Scientist: How does a nanobody grip a surface where acidic side chains, exposed strand backbone and hydrophobic patches lie side by side? The target is a catechol 2,3-dioxygenase-like lactoylglutathione lyase family enzyme from Actinomycetota.

Its sequence is: MNVTHVGLPVRDAERSVAFYASHFGFDPATATTHDDGTVIVRNRDAFDLALHPDAGVAAPLHPFLHVGFRLTDADAVRAVLADLRAAGAEIVEEWDEPGYVALKCADPDGHRVEVYWEP

The starting nanobody is: EVQLVESGGGLVQAGGSLRLSCAASGFTFSRSAMYWYRQAPGKQRVVVASIIATSGTTYSNSVKGRFTISRDNAKNTVYLQMNSLKPEDTAVYYCARIKRQGVLGSLHWGQGTQVTVSS

Here is the predicted structure of the unmutated complex.
């Protein structure tokens, strides 16, 4: 069985859709709003991100909790990092080493997101 | 070679304070998140505080409000100010850096510094 979605509590679903669409390959045209206000948005691989509005959300719940995106080469990771920096995103940490290039950032609600390459 | 060297541990009475230091070398300190872990007798190492590259901090519930993590990027040093110490804070304290996440996740550790809180 495959993991097909992740749910995130967010303060502003529209803001979250814009963030994940701009930096992580989610298509805003796929966004659907459900009866409880949850917005679901999908990427090219048909993975769903379910964004549940909650004005009281406090993230991160734990500093180790994160979602990771694996890229096919190290330069692709470096490009995402450069774009996130230019957009003013909060950078948790980064690695640029033989056999491991990665970043971890915080989304607008403090949820941690990793983008990495390893052979 | 990555090195992490903790100092500032010792014996202190309950209610007292200590400040731990961790001198780091062998990696780009300003781009890394830094962590303090502790290991009480007979227990596993657990994270108590973190500080990200953009200076955001997190704390475990057991130390929140009493401990403060900080960094000085000019000195490649991370600190842990420990106030209102309790006998339950007795442990070896380690600073750590995540060496690699993903499938082959691992950490760099210091040698540790003993903190003993007497009642």
């Amino acid at each position: 069985m495959n993991v097909t979605h992740v749910g995130l509590p967010v303060r502003d679903a529209e803001r979250s859709v814009a963030f994940y669409a701009s930096h992580f390959g989610f298509d805003p045209a796929t966004a659907t709003t459900h009866d409880d206000g949850t917005v679901i948005v999908r990427n090219r691989d048909a993975f769903d991100l379910a964004l549940h509005p909650d004005a009281g959300v406090a993230a991160p719940l734990h500093p180790f909790l994160h979602v990771g995106f694996r890229l096919t080469d190290a330069d692709a990771v470096r490009a995402v990092l450069a774009d996130l920096r230019a957009a003013g995103a909060e950078i948790v940490e980064e690695w640029d080493e033989p056999g491991y290039v990665a970043l971890k950032c915080a989304d607008p609600d403090g949820h941690r997101v990793e983008v990495y390459w390893e052979p | 070679e990555v090195q992490l060297v903790e100092s500032g541990g010792g014996l202190v009475q309950a209610g007292g304070s200590l400040r731990l230091s961790c001198a780091a070398s062998g990696f780009t300190f300003s781009r890394s998140a830094m962590y303090w872990y502790r290991q009480a007798p007979g227990k596993q190492r657990v994270v108590v505080a973190s500080i990200i590259a953009t200076s955001g901090t997190t704390y475990s519930n057991s130390v929140k409000g009493r401990f403060t993590i900080s960094r000085d990027n000019a000195k490649n040093t991370v600190y842990l100010q420990m106030n209102s110490l309790k006998p339950e804070d007795t442990a070896v304290y380690y600073c750590a850096r995540i060496k690699r996440q993903g499938v082959l996740g691992s950490l760099h550790w210091g040698q540790g510094t003993q903190v003993t809180v007497s009642s």

Colleague: Every structure and outcome here is computed, and none is measured. Each variant is ranked against the template, the best design so far. Numbering is sequential along each chain, without an antibody scheme.

Scientist: What does A33K do in the binder's CDR1?

Colleague: Predicted affinity decreases sharply. Ala33 rests against target Glu93, and the lysine variant has no reliable placement. Despite its complementary charge, lysine probably lacks room.

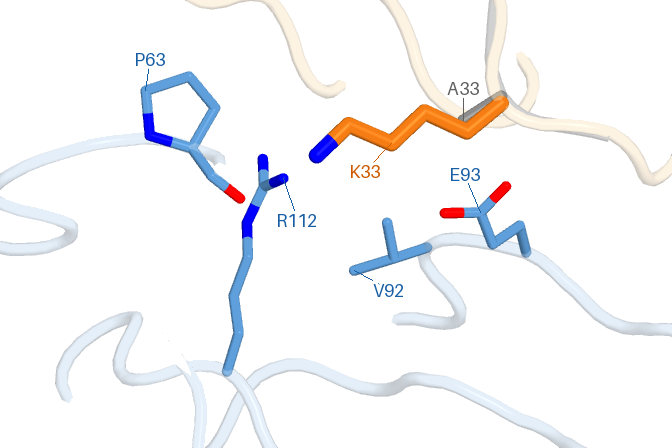
A33K is overlaid on the earlier pose, with the old side chain gray, the new orange, and target Pro63, Val92, Glu93 and Arg112 blue. Here and below, any dashes link polar atoms that lie close in one sampled model; the text goes by what most predictions agree on, which may be fewer bonds.

Scientist: And T54L in CDR2 with G102F in CDR3?

Colleague: That is a far poorer predicted binder, with an uncertain position on the target. Gly102 has no steady contact, but Thr54 hydrogen-bonds to the backbone of target Ile91. Losing its hydroxyl may matter, though neither swap is isolated.

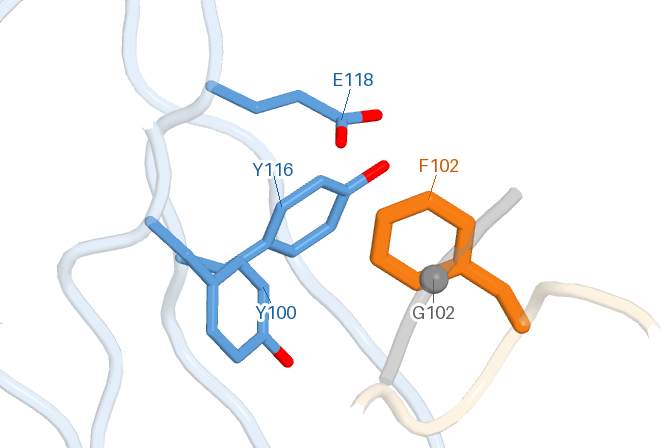
G102F is shown with target Tyr100, Tyr116 and Glu118.

Scientist: What about R100K and V103R, both in CDR3?

Colleague: Predicted affinity increases greatly, and this becomes the template. Arg100 forms a salt bridge with target Glu118, whereas Lys100 pairs with target Glu114 and lies against Trp95 and Tyr100, despite nearby Lys104. Unlike the unengaged valine, binder Arg103 takes over Glu118 and leans on target Tyr116. Pairing with both acids plausibly helps. Binder Tyr35 also switches its hydrogen bond from target Glu93 to Arg112.

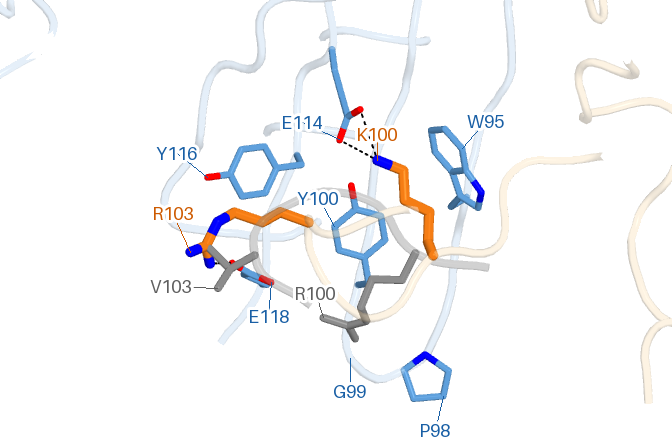
R100K and V103R appear with target residues including Trp95, Tyr100, Glu114, Tyr116 and Glu118.

Scientist: How does A53Q in CDR2 fare?

Colleague: It is a better predicted binder and is carried forward. Glutamine keeps alanine's backbone hydrogen bonds to target Ile91 and Val92. Its long polar side chain adds hydrogen bonds to target Arg85 and Glu94, a possible source of the gain.

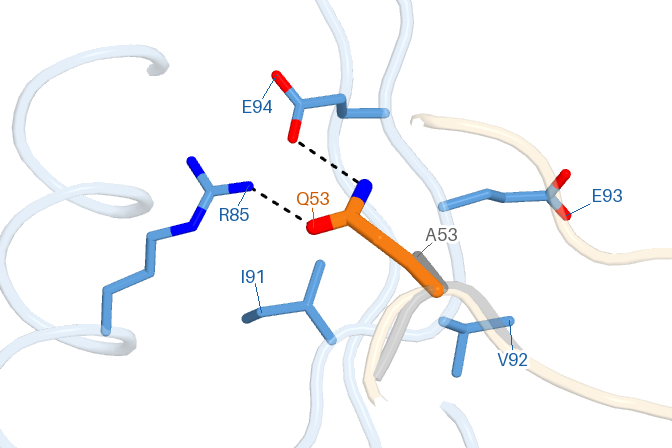
A53Q is shown beside target Arg85 and Ile91 through Glu94.

Scientist: Suppose we combine T54I in CDR2 with G105S in CDR3?

Colleague: Expect a much weaker binder. Ser105 touches target Phe64 more than glycine does, but Ile54 loses threonine's hold on target Ile91, and binder Gln53 loses its backbone bond there too. I suspect the disrupted strand contact, since isoleucine is branched like threonine but has no hydroxyl.

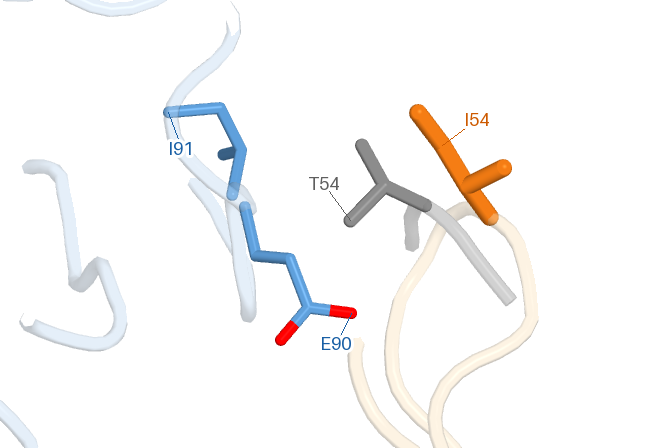
T54I appears with target Glu90 and Ile91.

Scientist: What of Q53H with K100W, in those same loops?

Colleague: Predicted affinity decreases steeply, and no dependable complex emerges. The swaps remove the amide that reaches target Arg85 and Glu94 and the charge that pairs with Glu114. Either ring might also fit badly.

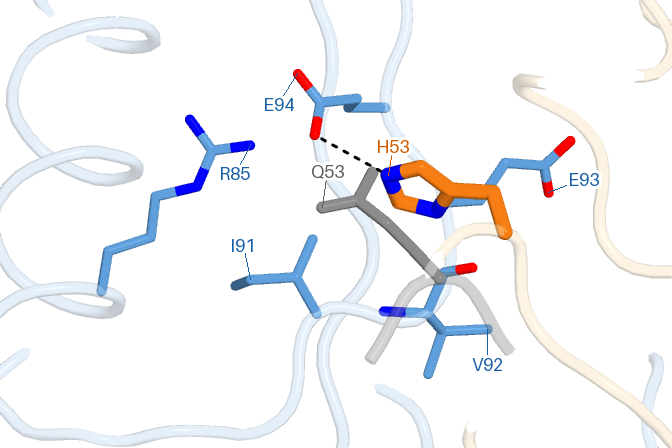
Q53H is drawn with target Arg85 and Ile91 through Glu94.

Scientist: And R31N alone, in CDR1?

Colleague: It makes a far poorer predicted binder. Arg31 meets target Glu94 through a backbone hydrogen bond and a salt bridge, while the variant cannot be placed with confidence. Short, neutral asparagine cannot replace that charge pair, which may be part of the cost.

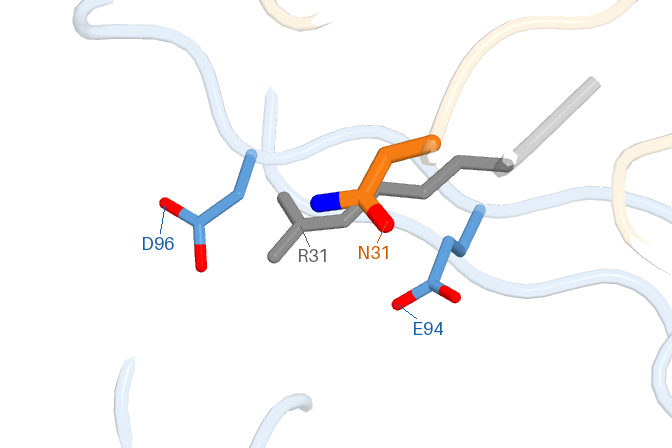
R31N is shown near target Glu94 and Asp96.

Scientist: What happens with I52T and T58A in CDR2?

Colleague: Predicted affinity increases, and both join the template. Thr52 keeps isoleucine's packing against target Glu90 and Val92 and adds a hydrogen bond to Glu90, as does the backbone of binder Gly56. Position 58 goes from touching target Pro60 to grazing Leu61. The new bonds could explain the gain, but the swaps are not separated.

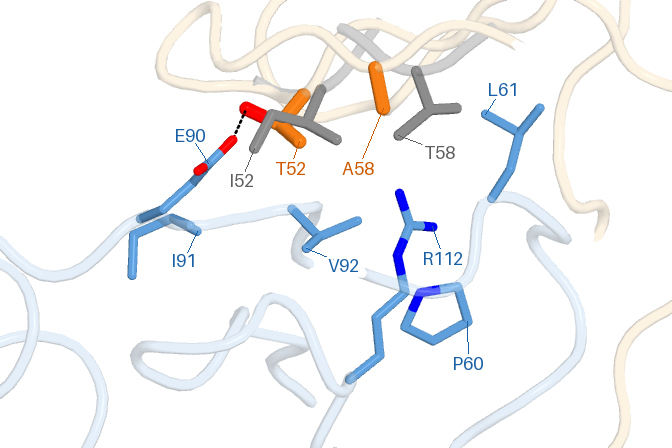
I52T and T58A appear with target residues including Pro60, Leu61, Glu90 and Val92.

Scientist: What if Q53A now restores the alanine?

Colleague: Predicted affinity is essentially unchanged, so the template keeps Gln53. The side-chain bonds to target Arg85 and Glu94 go, while the backbone bonds to Ile91 and Val92 stay. Glutamine's earlier advantage seems to depend on context, in a way the contacts do not explain.

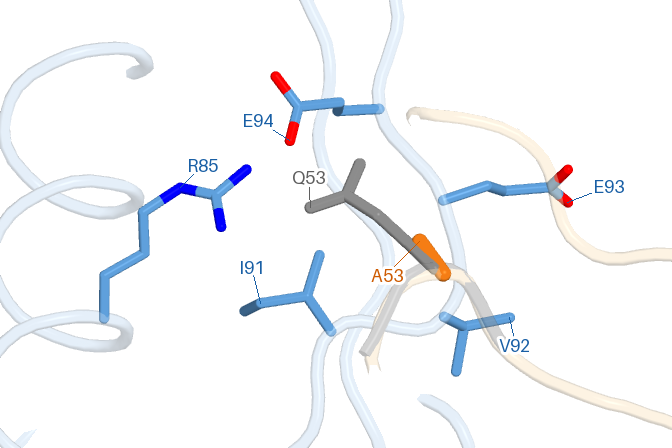
Q53A is shown with target Arg85 and Ile91 through Glu94.

Scientist: How about R31S in CDR1 with G102Y in CDR3?

Colleague: That is expected to be a weaker binder. Ser31 keeps the backbone bond to target Glu94 but loses the salt bridge. Position 102, previously almost free, gains a backbone bond to target Tyr100. Together with R31N, this suggests that arginine's charge matters.

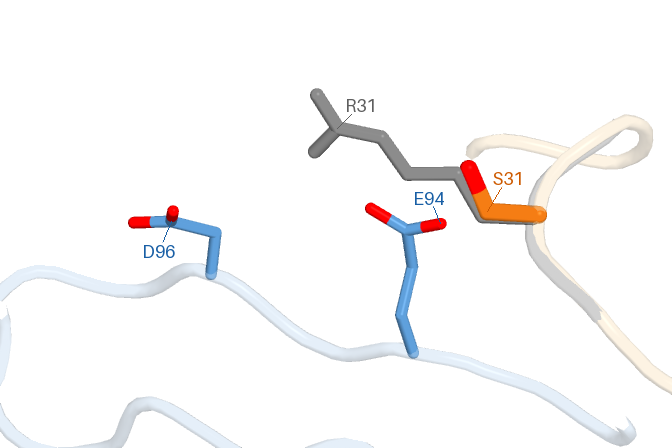
R31S is drawn beside target Glu94 and Asp96.

Scientist: And K100I with G102A, within CDR3?

Colleague: Predicted affinity decreases. Ile100 gives up lysine's salt bridge to target Glu114 and moves from target Trp95 and Tyr100 to Pro63 and Phe64. Ala102 gains backbone bonds to target His66, Tyr100 and Glu114, but binder Ile98 loses Phe64 and binder Ala33 loses Glu93. The rearrangement apparently costs more than it returns.

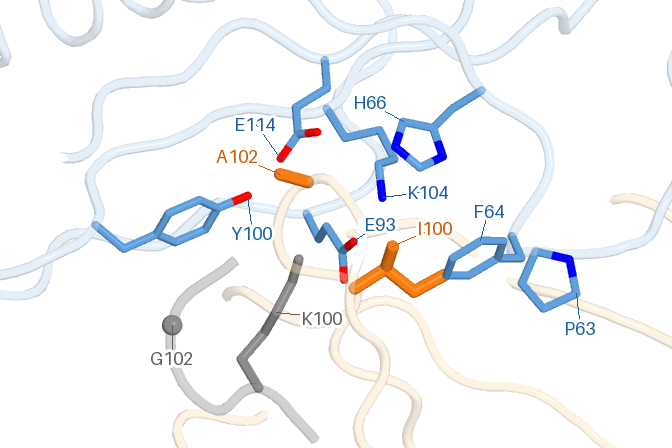
K100I and G102A are shown with the old binder overlaid on the new pose, near target Pro63, Phe64, His66, Tyr100 and Glu114.

Scientist: What do Y35F in CDR1 and G102D in CDR3 give?

Colleague: A much poorer predicted binder. Phe35 still touches target Pro63 but lacks the hydroxyl that bonds to Arg112. Asp102 gains a hydrogen bond to target His66 yet sits against the like-charged Glu114, whose salt bridge to binder Lys100 disappears. Either change could be responsible.

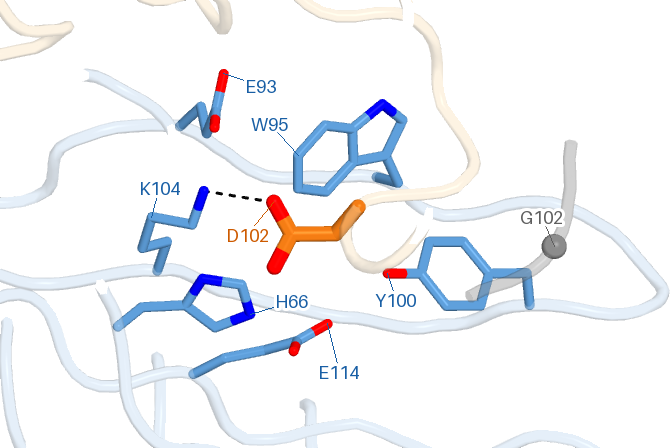
G102D is shown with the old binder overlaid on the new pose, near target His66, Tyr100, Lys104 and Glu114.

Scientist: How does Y59I in CDR2 do with G102F?

Colleague: This variant is expected to be a weaker binder. Both positions only skim the target before and after, so their own contacts explain little. The effect may be indirect, since binder Ala33 and Arg103 lose backbone hydrogen bonds to target Glu93 and Glu118.

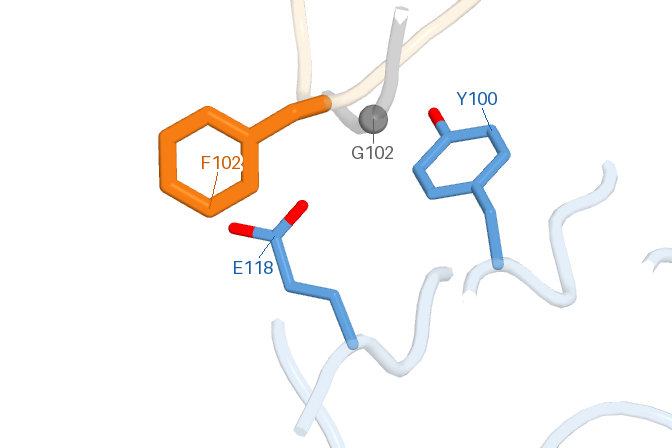
G102F appears with target Tyr100 and Glu118.

Scientist: What about T52K in CDR2?

Colleague: Predicted affinity decreases. Lysine replaces threonine's hydrogen bond to target Glu90 with a salt bridge, but binder Gly56, Ala33 and Tyr35 lose their bonds to target Glu90, Glu93 and Arg112, respectively. The longer side chain probably unsettles its neighbours.

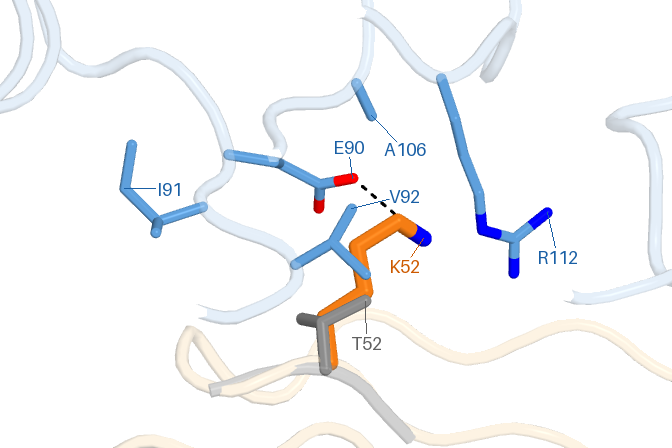
T52K is drawn with target Glu90, Ile91, Val92, Ala106 and Arg112.

Scientist: And I98F in CDR3?

Colleague: It is a poorer predicted binder. Isoleucine nestles against target Pro63 and Phe64, whereas phenylalanine touches Phe64 and Trp95. Binder Ala33 and Arg103 again lose backbone bonds, suggesting that the larger ring shifts the fit.

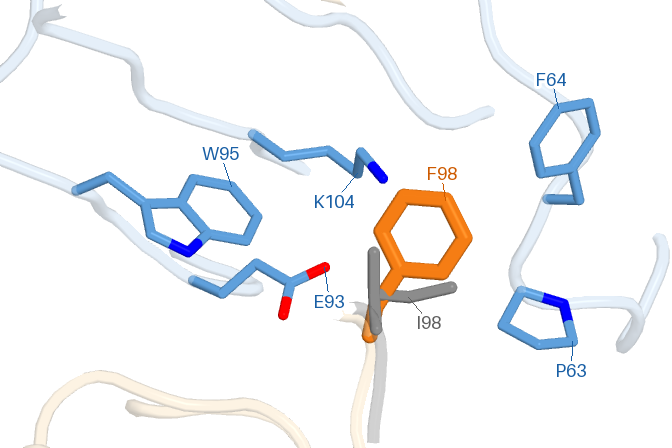
I98F is shown among target Pro63, Phe64, Glu93, Trp95 and Lys104.

Scientist: What follows from S32Y and Y35A in CDR1?

Colleague: Predicted affinity decreases greatly, leaving no trustworthy pose. Ser32 only brushes target Val92 and Glu93, while Tyr35 contacts target Pro63 and hydrogen-bonds to Arg112. Removing that ring, crowding position 32, or both could be the cause.

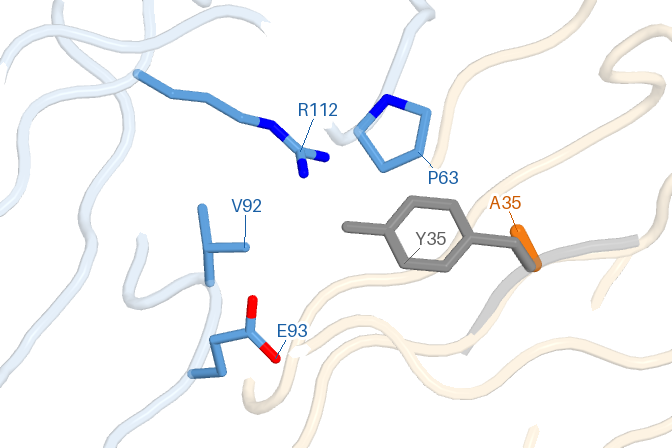
Y35A is overlaid on the earlier pose with target Pro63, Val92, Glu93 and Arg112.

Scientist: Which design ranks highest overall?

Colleague: The one carrying I52T, A53Q, T58A, R100K and V103R. It is a far better predicted binder than the start, with a confidently modelled interface.

Its sequence is: EVQLVESGGGLVQAGGSLRLSCAASGFTFSRSAMYWYRQAPGKQRVVVASITQTSGTAYSNSVKGRFTISRDNAKNTVYLQMNSLKPEDTAVYYCARIKKQGRLGSLHWGQGTQVTVSS

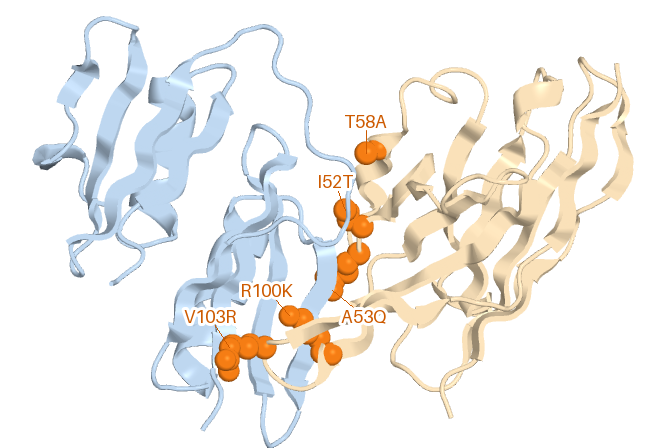
The whole final complex shows the target in pale blue, the binder in pale orange, and side chains that differ from the start as orange spheres.

Scientist: So what does this target want from a binder?

Colleague: The predictions favor backbone hydrogen bonds along target Ile91 to Glu94, made by binder positions 31, 33, 53 and 54. They prefer arginine at 31 for target Glu94, a small residue at 33, and threonines at 52 and 54 for target Glu90 and Ile91. Glutamine and alanine serve about equally at 53 in the final setting.

In CDR3, they favor Lys100 and Arg103 facing target Glu114 and Glu118. Around target Pro63 and Phe64, they prefer binder Ile98 and Tyr35, whose hydroxyl reaches target Arg112.

They disfavor lysine at 33 or 52 even beside an acid, asparagine at 31, and phenylalanine at 98. Hydrophobic swaps at 54 or 100 and replacements of binder Tyr35 or Gly102 also look best avoided, although that evidence comes only from paired swaps.